A nanobody against an archaeal cyclophilin-like protein

The target surface covered by this nanobody was a patch of strands bearing hydrophobic side chains, bordered by loops with both acidic and basic residues. The target was a cyclophilin TM1367-like domain-containing protein from Euryarchaeota, possibly a single domain of it. All structures and outcomes described here came from computational prediction, and none was measured.

Target sequence: MRRRRRSPSGGGSRSGAARVATEAAENVVSITLDEAAAPRSVTIFREVTGLKHHAVGKMPLVFRFEDVSLFKPKIGKGVGIIPENTPTGEVPAFTLAMTNDSRRGAGMVGIRETPNAEFGPTAEPLTGTNVIGKVLDAGSLAKMREGTTVYVREVK

Starting nanobody: QVQLQESGGGLVQAGGSLRLSCAASGITGKVRYVAWYRQTPGKQRERIAIILGDFMDSYVDSVKGRFTISRDDAKNTMYLQMNSLIPEDTAVYYCNLETEKDGIYENFWGRGTQVTVSS

The two are predicted to dock like this:
Amino acid sequence: MRRRRRSPSGGGSRSGAARVATEAAENVVSITLDEAAAPRSVTIFREVTGLKHHAVGKMPLVFRFEDVSLFKPKIGKGVGIIPENTPTGEVPAFTLAMTNDSRRGAGMVGIRETPNAEFGPTAEPLTGTNVIGKVLDAGSLAKMREGTTVYVREVK
Amino acid sequence: QVQLQESGGGLVQAGGSLRLSCAASGITGKVRYVAWYRQTPGKQRERIAIILGDFMDSYVDSVKGRFTISRDDAKNTMYLQMNSLIPEDTAVYYCNLETEKDGIYENFWGRGTQVTVSS
């Protein structure tokens, strides 16, 4: 499969190559968590993925957009995600991040495969982005189908 | 066969408002996301607002709080409400959407509409 973005041409026409969604086997994403920089967000992340009590956590892959993978773990009622460790410049590739309460829909987890100076790995502006860690090995994440559960392991 | 047509651009004084519309026809399948981009001469086109599926919307910081993206699925139309306009908002504005049907994704662009904000 080949994905291609095309500059707008000024006409109401199809602008990019079609792409085909693919299926992949189970995938385990290996991560590190930056508890010193984002203690509250990391605590929430471990709880909602199950990493607090299990060697392997999980999070549903809900959307793929460009090189961003978005996950929506279940967050308990009334849990706030205040801004924490928000980036002030370019976010490196494979940064693990969580959306914060500066907007509706906090608690979305994101991974982006390339660096970006305007948006965090959650496709939010930098101010809505809490950097919580980094991805050491994404495995087959790029091949995973939306709607599947992705597994996550913290490497210490 | 999918066609996107922007409307609502024009000349406006700084501090004013405009509402852009993007009418879509020929859509088959599910709309995955809708977005607005803008481009000034000599610069790359930038995405300024997007609705991802039915669960989140996102804005670049330069328009957050002033612009609102929305969609009316019954009319197959998306909108950009632009308030508190400043001369730096002067650009050609493009609508963009992506569809999915039977595992096939397709991406479409409108022709663009000029917005000019005078000081």
């Amino acid at each position: 499969m080949r994905r291609r973005r095309r500059s707008p041409s000024g006409g109401g026409s199809r602008s990019g190559a079609a792409r085909v969604a693919t299926e992949a086997a189970e995938n385990v994403v290996s991560i590190t968590l930056d508890e010193a920089a984002a203690p509250r967000s990391v605590t929430i992340f471990r709880e909602v993925t199950g990493l607090k009590h299990h060697a392997v956590g999980k999070m549903p892959l809900v959307f793929r957009f460009e090189d961003v993978s978005l996950f929506k773990p279940k967050i308990g009622k009334g849990v706030g995600i205040i801004p924490e460790n928000t980036p002030t410049g370019e976010v490196p590739a494979f940064t693990l991040a969580m959306t914060n309460d500066s907007r509706r829909g906090a608690g979305m987890v994101g991974i982006r495969e390339t660096p970006n100076a305007e948006f965090g790995p959650t496709a939010e502006p930098l101010t809505g982005t809490n950097v919580i860690g980094k991805v050491l090995d994404a495995g087959s994440l790029a091949k995973m189908r939306e709607g599947t559960t992705v597994y996550v392991r913290e490497v210490k | 066969q999918v066609q996107l047509q922007e409307s609502g651009g024009g000349l406006v004084q700084a501090g004013g408002s405009l509402r852009l519309s993007c009418a879509a026809s020929g859509i088959t399948g599910k709309v995955r996301y809708v977005a607005w981009y803008r481009q000034t001469p000599g610069k790359q086109r930038e995405r300024i607002a997007i609705i991802l599926g039915d669960f989140m919307d996102s804005y670049v910081d330069s328009v957050k709080g002033r612009f609102t993206i929305s969609r009316d699925d019954a009319k197959n139309t998306m909108y950009l409400q632009m308030n508190s306009l400043i001369p730096e908002d002067t650009a050609v504005y493009y609508c963009n959407l992506e569809t999915e049907k039977d595992g096939i994704y397709e991406n479409f662009w409108g022709r663009g509409t000029q917005v000019t904000v005078s000081s």

Residues are numbered sequentially along each chain, without an antibody numbering scheme. In the starting model, the binder's Y33, I50, L52 and F55 covered the target's V62, F63, F65 and M108. The binder's R32 reached the target's E146, and CDR3 lay along the target's N-terminal stretch, from R14 to A21. Each step made one replacement in the parent, meaning the best design up to that point.

1. Y105D, in CDR3, weakened predicted binding. The tyrosine had rested against the target's R19 and A21 and shared a backbone hydrogen bond with R19. With aspartate, the model could not place the binder reliably. The replacement removed a broad ring and put a negative charge near the target's E146, and either may have hurt. The starting design remained the parent.

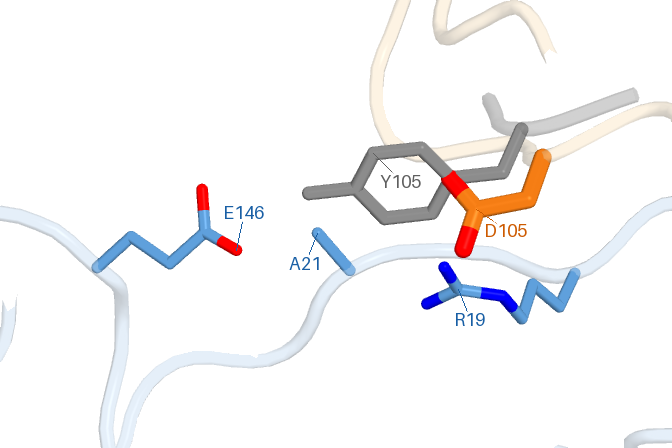
Y105D laid onto the parent's pose near target R19, A21 and E146, with the old side chain in gray, the new one in orange and target residues in blue. Throughout, dashed lines are the polar contacts of just the one model drawn; the discussion ignores those that don't recur across predictions.

2. G103S, also in CDR3, was predicted to be neutral. The glycine had formed a backbone hydrogen bond with the target's A21, whereas serine made no consistent contact. The binder moved, so that its D57 lost a salt bridge and a hydrogen bond to the target's R103, and its K64 came to lie against that arginine despite their like charges. The unchanged outcome suggested that the bond to A21 was dispensable. Serine was not kept.

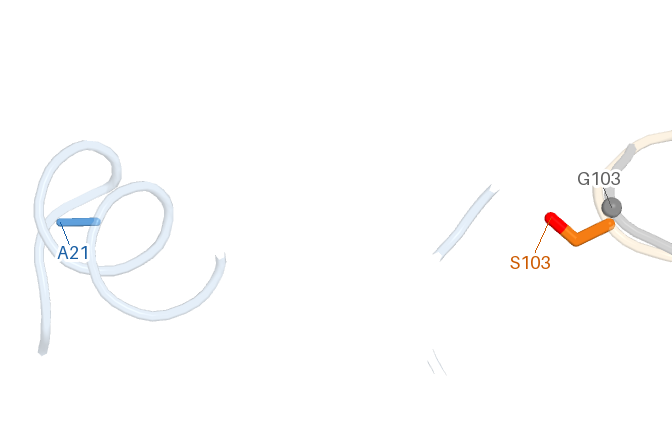
G103S beside the target's A21.

3. Y105R made predicted binding stronger. In place of the tyrosine's contacts with the target's R19 and A21, arginine formed a salt bridge with the target's E146. The binder settled differently: its E98 and G103 let go of R19 and A21, its R32 no longer lay near the like-charged R19, and its M56 gained the target's L70. Pairing with E146 was apparently worth more than those N-terminal contacts, which also fitted the poor result with aspartate. This design became the parent.

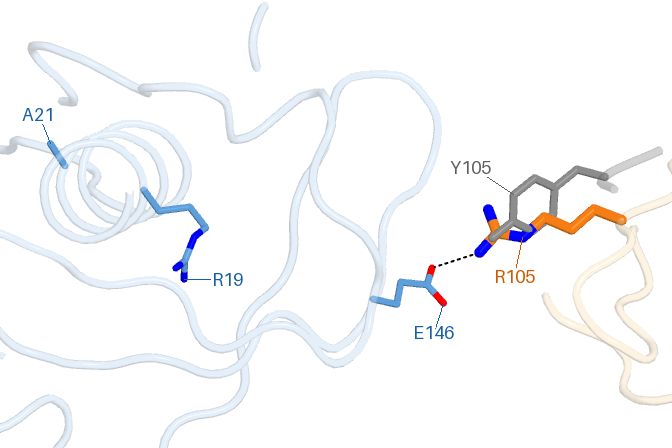
Y105R with the target's R19, A21 and E146.

4. F55D, in CDR2, ranked lower than the parent. The phenylalanine had nestled among the target's V62, F63 and M108, and the variant yielded no dependable complex. Burying a carboxylate against such nonpolar groups strips away its water without supplying a partner, which probably explains the loss.

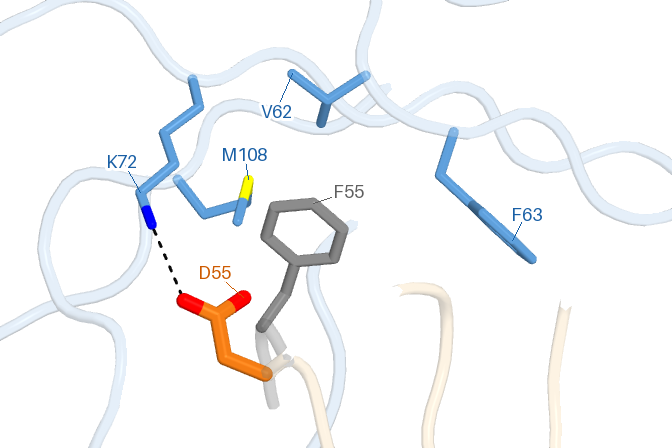
F55D near the target's V62, F63, K72 and M108.

5. L52Y, in CDR2, was predicted to be deleterious. Leucine had touched the target's F63 and F65, and tyrosine kept both while also reaching the target's A123. The contacts alone therefore did not explain the decline. The larger, more rigid ring may have fitted less comfortably, and leucine stayed.

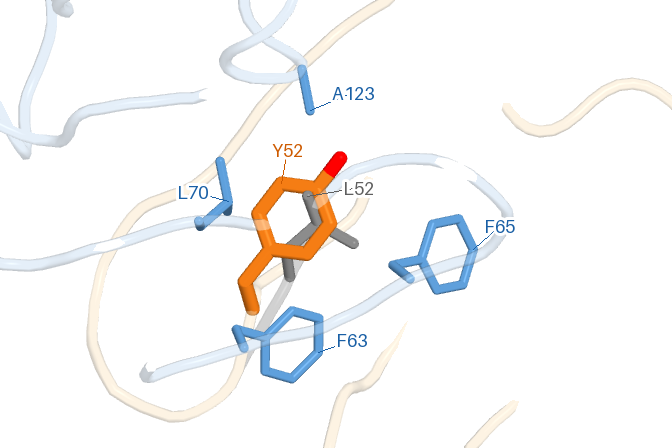
L52Y among the target's F63, F65, L70 and A123.

6. R32I, in CDR1, left the binder far less likely to bind, by the model. The arginine had done three jobs: it lay against the target's F63, donated a hydrogen bond to the backbone of the target's R64, and formed a salt bridge with the target's E146. Isoleucine could offer nonpolar surface but neither polar interaction, and no trustworthy pose emerged.

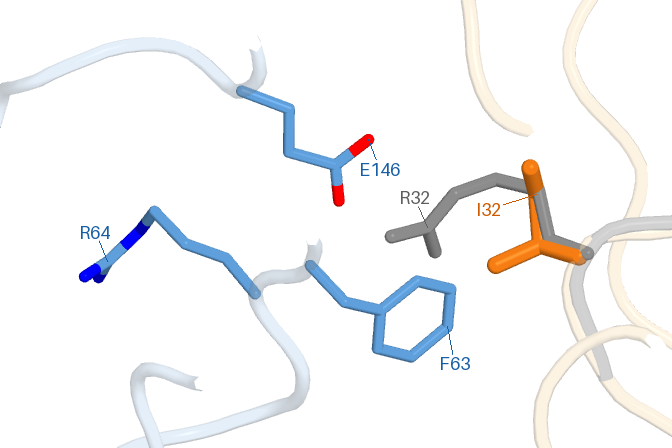
R32I laid onto the parent's pose, with the target's F63, R64 and E146.

7. With R32L, predicted binding was also much weaker. Leucine branches farther from the backbone than isoleucine, yet the binder's placement was again uncertain. The shared result suggested that hydrophobic contact with the target's F63 could not make up for arginine's bonds to the target's R64 and E146.

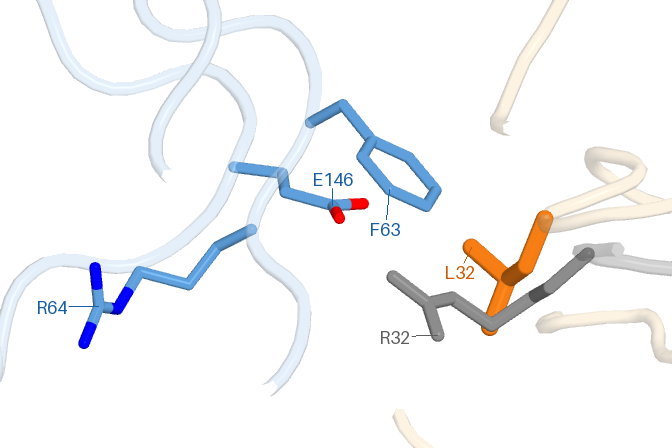
R32L beside the target's F63, R64 and E146.

8. S58R, in CDR2, ranked about level with the parent. Serine had sat against the target's F119 and A123, while arginine ended up near the target's R112, a like charge. In the altered pose, the binder's F55 gained the target's L70 and the binder's K64 paired with the target's E118. Meanwhile the binder's R32 lost the target's F63, and its M56 lost the target's R103 and M108. Gains and losses seemed to cancel, and serine was retained.

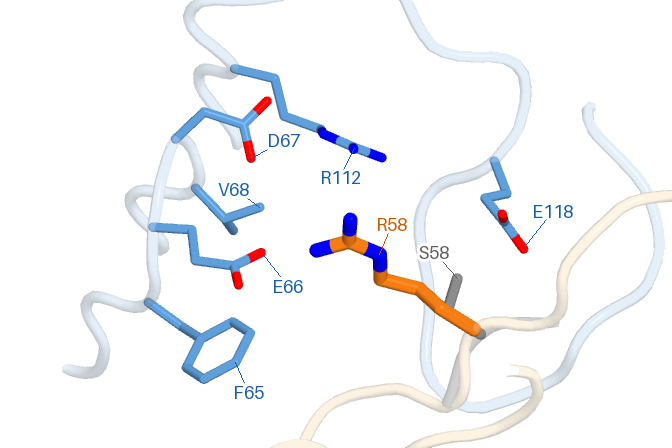
S58R, with the parent laid onto the new pose, near the target's F65, E66, D67, V68, R112 and E118.

9. R32N was predicted to be strongly deleterious. Asparagine can donate hydrogen bonds, but it is short and uncharged, and the model found no convincing arrangement for the complex. Polarity alone was thus not enough. The site appeared to need arginine's combination of reach and charge to engage the target's F63, R64 and E146 together.

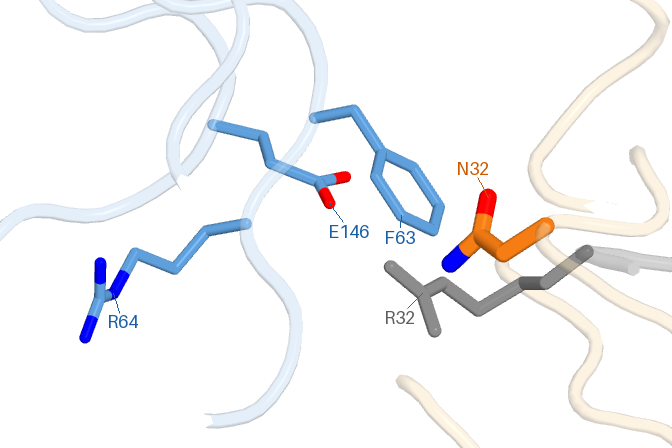
R32N with the target's F63, R64 and E146.

10. I50P, at the start of CDR2, ranked far below the parent. Isoleucine had leaned on the target's F65, and with proline the binding geometry could not be predicted with confidence. Proline offers less side chain to the ring and lacks a backbone amide hydrogen, so it may have both reduced the contact and disturbed the binder's strand.

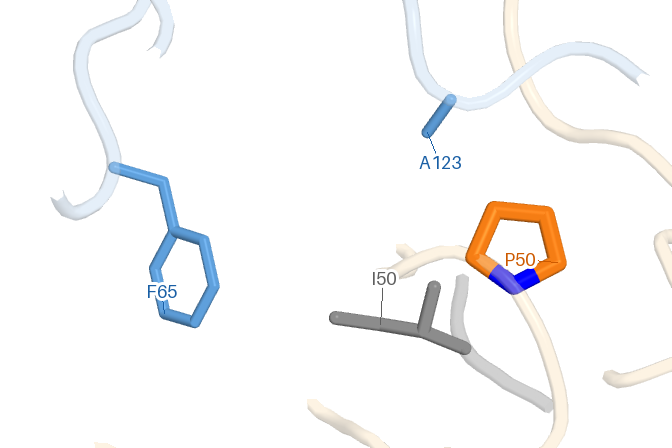
I50P near the target's F65 and A123.

11. R105G sharply weakened predicted binding. Glycine removed the side chain that had paired with the target's E146, and the model no longer settled on a pose. Added loop flexibility may have contributed. With tyrosine and aspartate also inferior to arginine, the simplest reading was that this position benefited from a long, positively charged side chain.

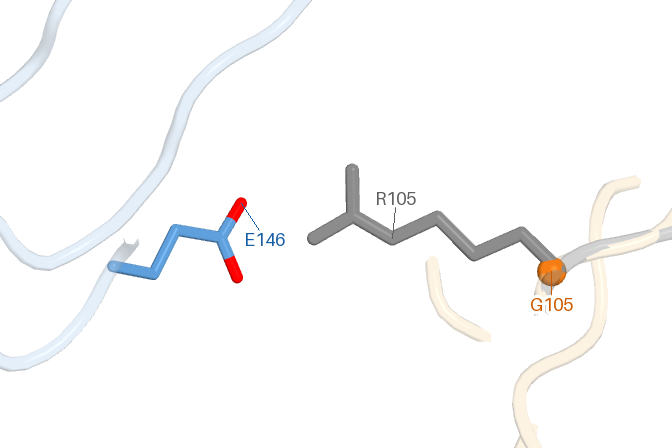
R105G laid onto the parent's pose beside the target's E146.

12. G53N, in CDR2, made the binder less likely to bind, by the model. The glycine had only grazed the target's F63, yet the asparagine variant had no well-defined placement. So slight a contact explained little. There may have been no room for a side chain, or the loop may have needed a backbone shape that glycine adopts easily.

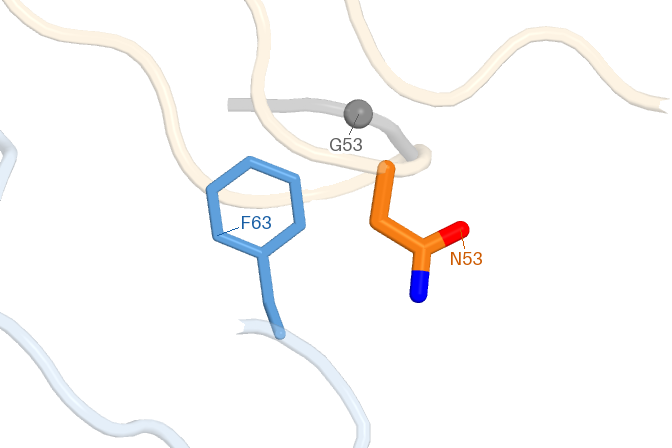
G53N next to the target's F63.

13. For M56Q, in CDR2, predicted binding was weaker. Methionine had touched the target's L70, R103 and M108. Glutamine instead hydrogen-bonded to the backbone of the target's T122 and lay against the target's E124, while the binder's V60 lost the target's F119. A neutral hydrogen bond apparently did not repay the lost packing, and methionine stayed in the parent.

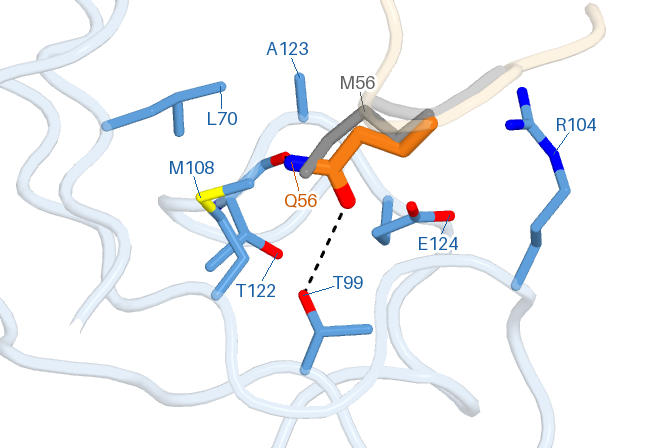
M56Q among the target's L70, T99, R104, M108, T122, A123 and E124.

14. F55V was predicted to be beneficial. Valine touched the same target residues as phenylalanine had, V62, F63 and M108, and elsewhere the binder's D61 gained contact with the target's P125. The contacts gave no clear reason for the improvement, though a smaller side chain may have let the loop seat better. Together with F55D, this suggested that the site needed nonpolar character but not a ring. The design, now carrying Y105R and F55V, became the parent.

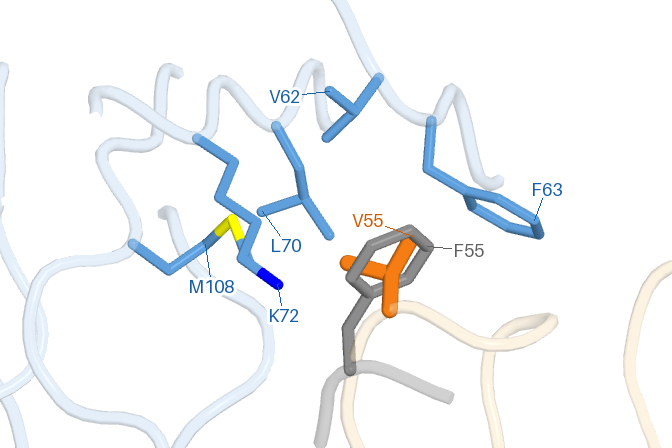
F55V with the target's V62, F63, L70, K72 and M108.

15. I50D made predicted binding much weaker. A charged group took the place of the isoleucine that had met the target's F65, and no reliable complex was obtained. As with proline, the loss of a full hydrophobic side chain was a plausible cause, here compounded by the cost of burying a carboxylate.

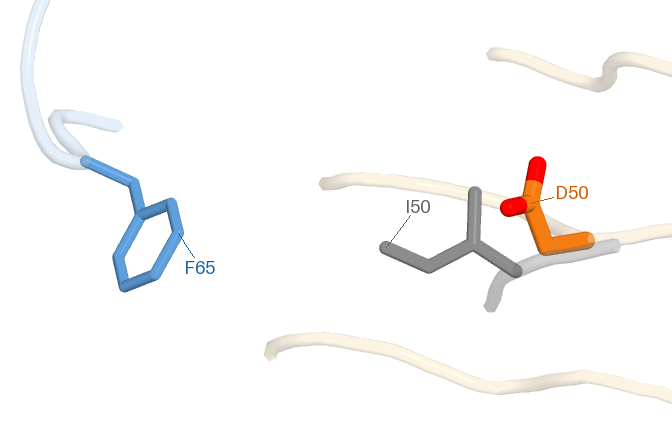
I50D beside the target's F65.

16. M56K ranked higher than the parent. In that parent, methionine had touched the target's L70, R103, M108 and E124. Lysine kept M108, hydrogen-bonded to the target's T99 and formed a salt bridge with E124. The contacts nearby rearranged: the target's R103 left the binder's D57 for a salt bridge with D61 and a hydrogen bond with the backbone of Y59. The binder's D61 gave up the target's P125, and the binder's K64 bonded to the backbone of the target's S102. Lysine probably succeeded where glutamine had not because its hydrocarbon stem preserved some packing while its charged tip complemented E124. It was carried forward in the new parent.

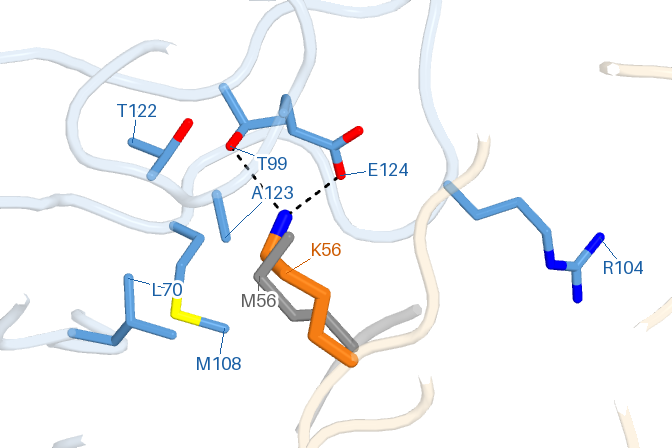
M56K among the target's L70, T99, R104, M108, T122, A123 and E124.

17. I50V was predicted to be highly deleterious. Valine is only one carbon smaller than isoleucine, yet the model could not dock this variant with any certainty. Since proline and aspartate had fared similarly, the position seemed to need isoleucine's particular size and shape, perhaps to reach the target's F65 or to support the binder's neighboring residues.

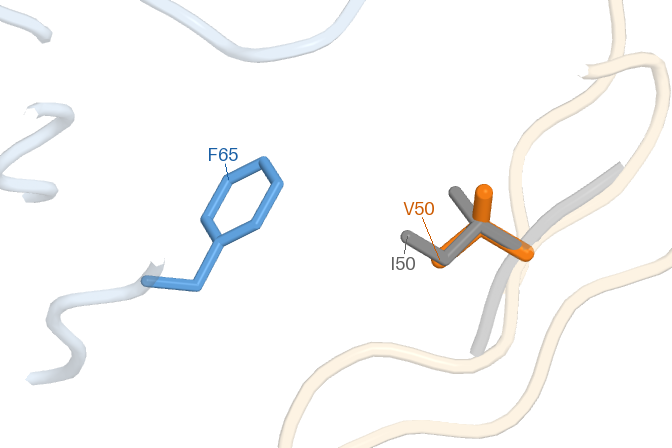
I50V laid onto the parent's pose next to the target's F65.

18. L52W ranked much lower than the parent. Like tyrosine, tryptophan kept leucine's contacts with the target's F63 and F65 and added the target's A123. The binder's E46 also came near the like-charged target E118. Both aromatic replacements had touched more of the target and done worse, the larger one by more, which suggested crowding at this site. Leucine was retained.

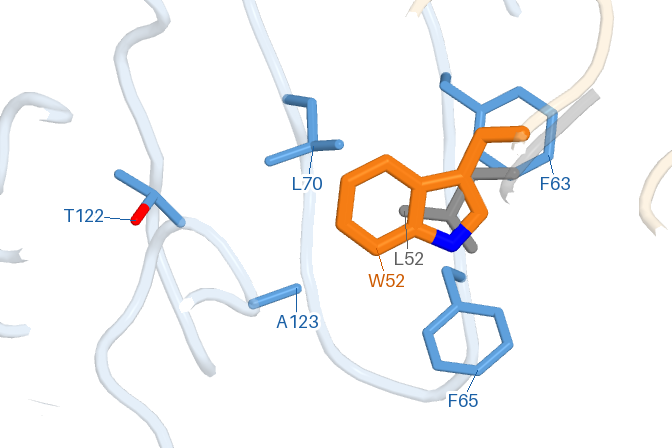
L52W among the target's F63, F65, L70, T122 and A123.

The best design overall was the one from step 16, which combined Y105R, F55V and M56K. It ranked far above the starting nanobody, and its interface was predicted with confidence.

Final nanobody: QVQLQESGGGLVQAGGSLRLSCAASGITGKVRYVAWYRQTPGKQRERIAIILGDVKDSYVDSVKGRFTISRDDAKNTMYLQMNSLIPEDTAVYYCNLETEKDGIRENFWGRGTQVTVSS

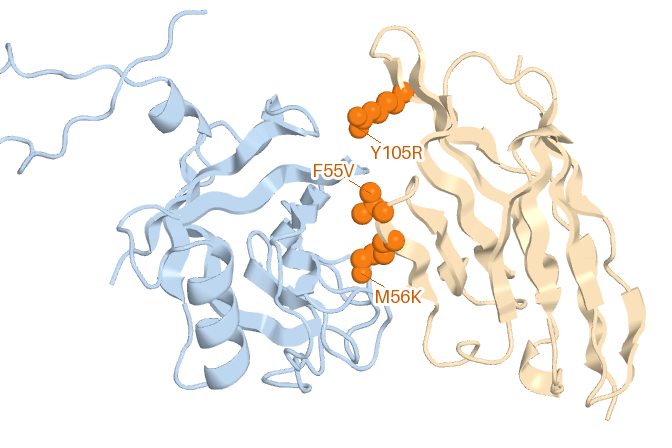
The whole final complex, with the target in pale blue, the binder in pale orange and the side chains that differ from the start as orange spheres.

The predictions favored a closely fitted hydrophobic center on the target's F63, F65 and M108. Alongside the binder's Y33, this called for isoleucine at 50, leucine at 52 and valine at 55, with glycine kept at 53. Around that center, they favored long basic side chains facing the target's acids: R32 and R105 for E146, and K56 for E124. The binder's D61 supplied the opposite charge for the target's R103, although it was never varied.

The replacements tried at binder positions 58 and 103 made little predicted difference, and CDR3's contacts with the target's N-terminal stretch appeared expendable. The predictions argued against acids in the hydrophobic center or near the target's E146, aromatic rings at binder position 52, even a small trimming of I50, and short or uncharged substitutes for the arginines at 32 and 105.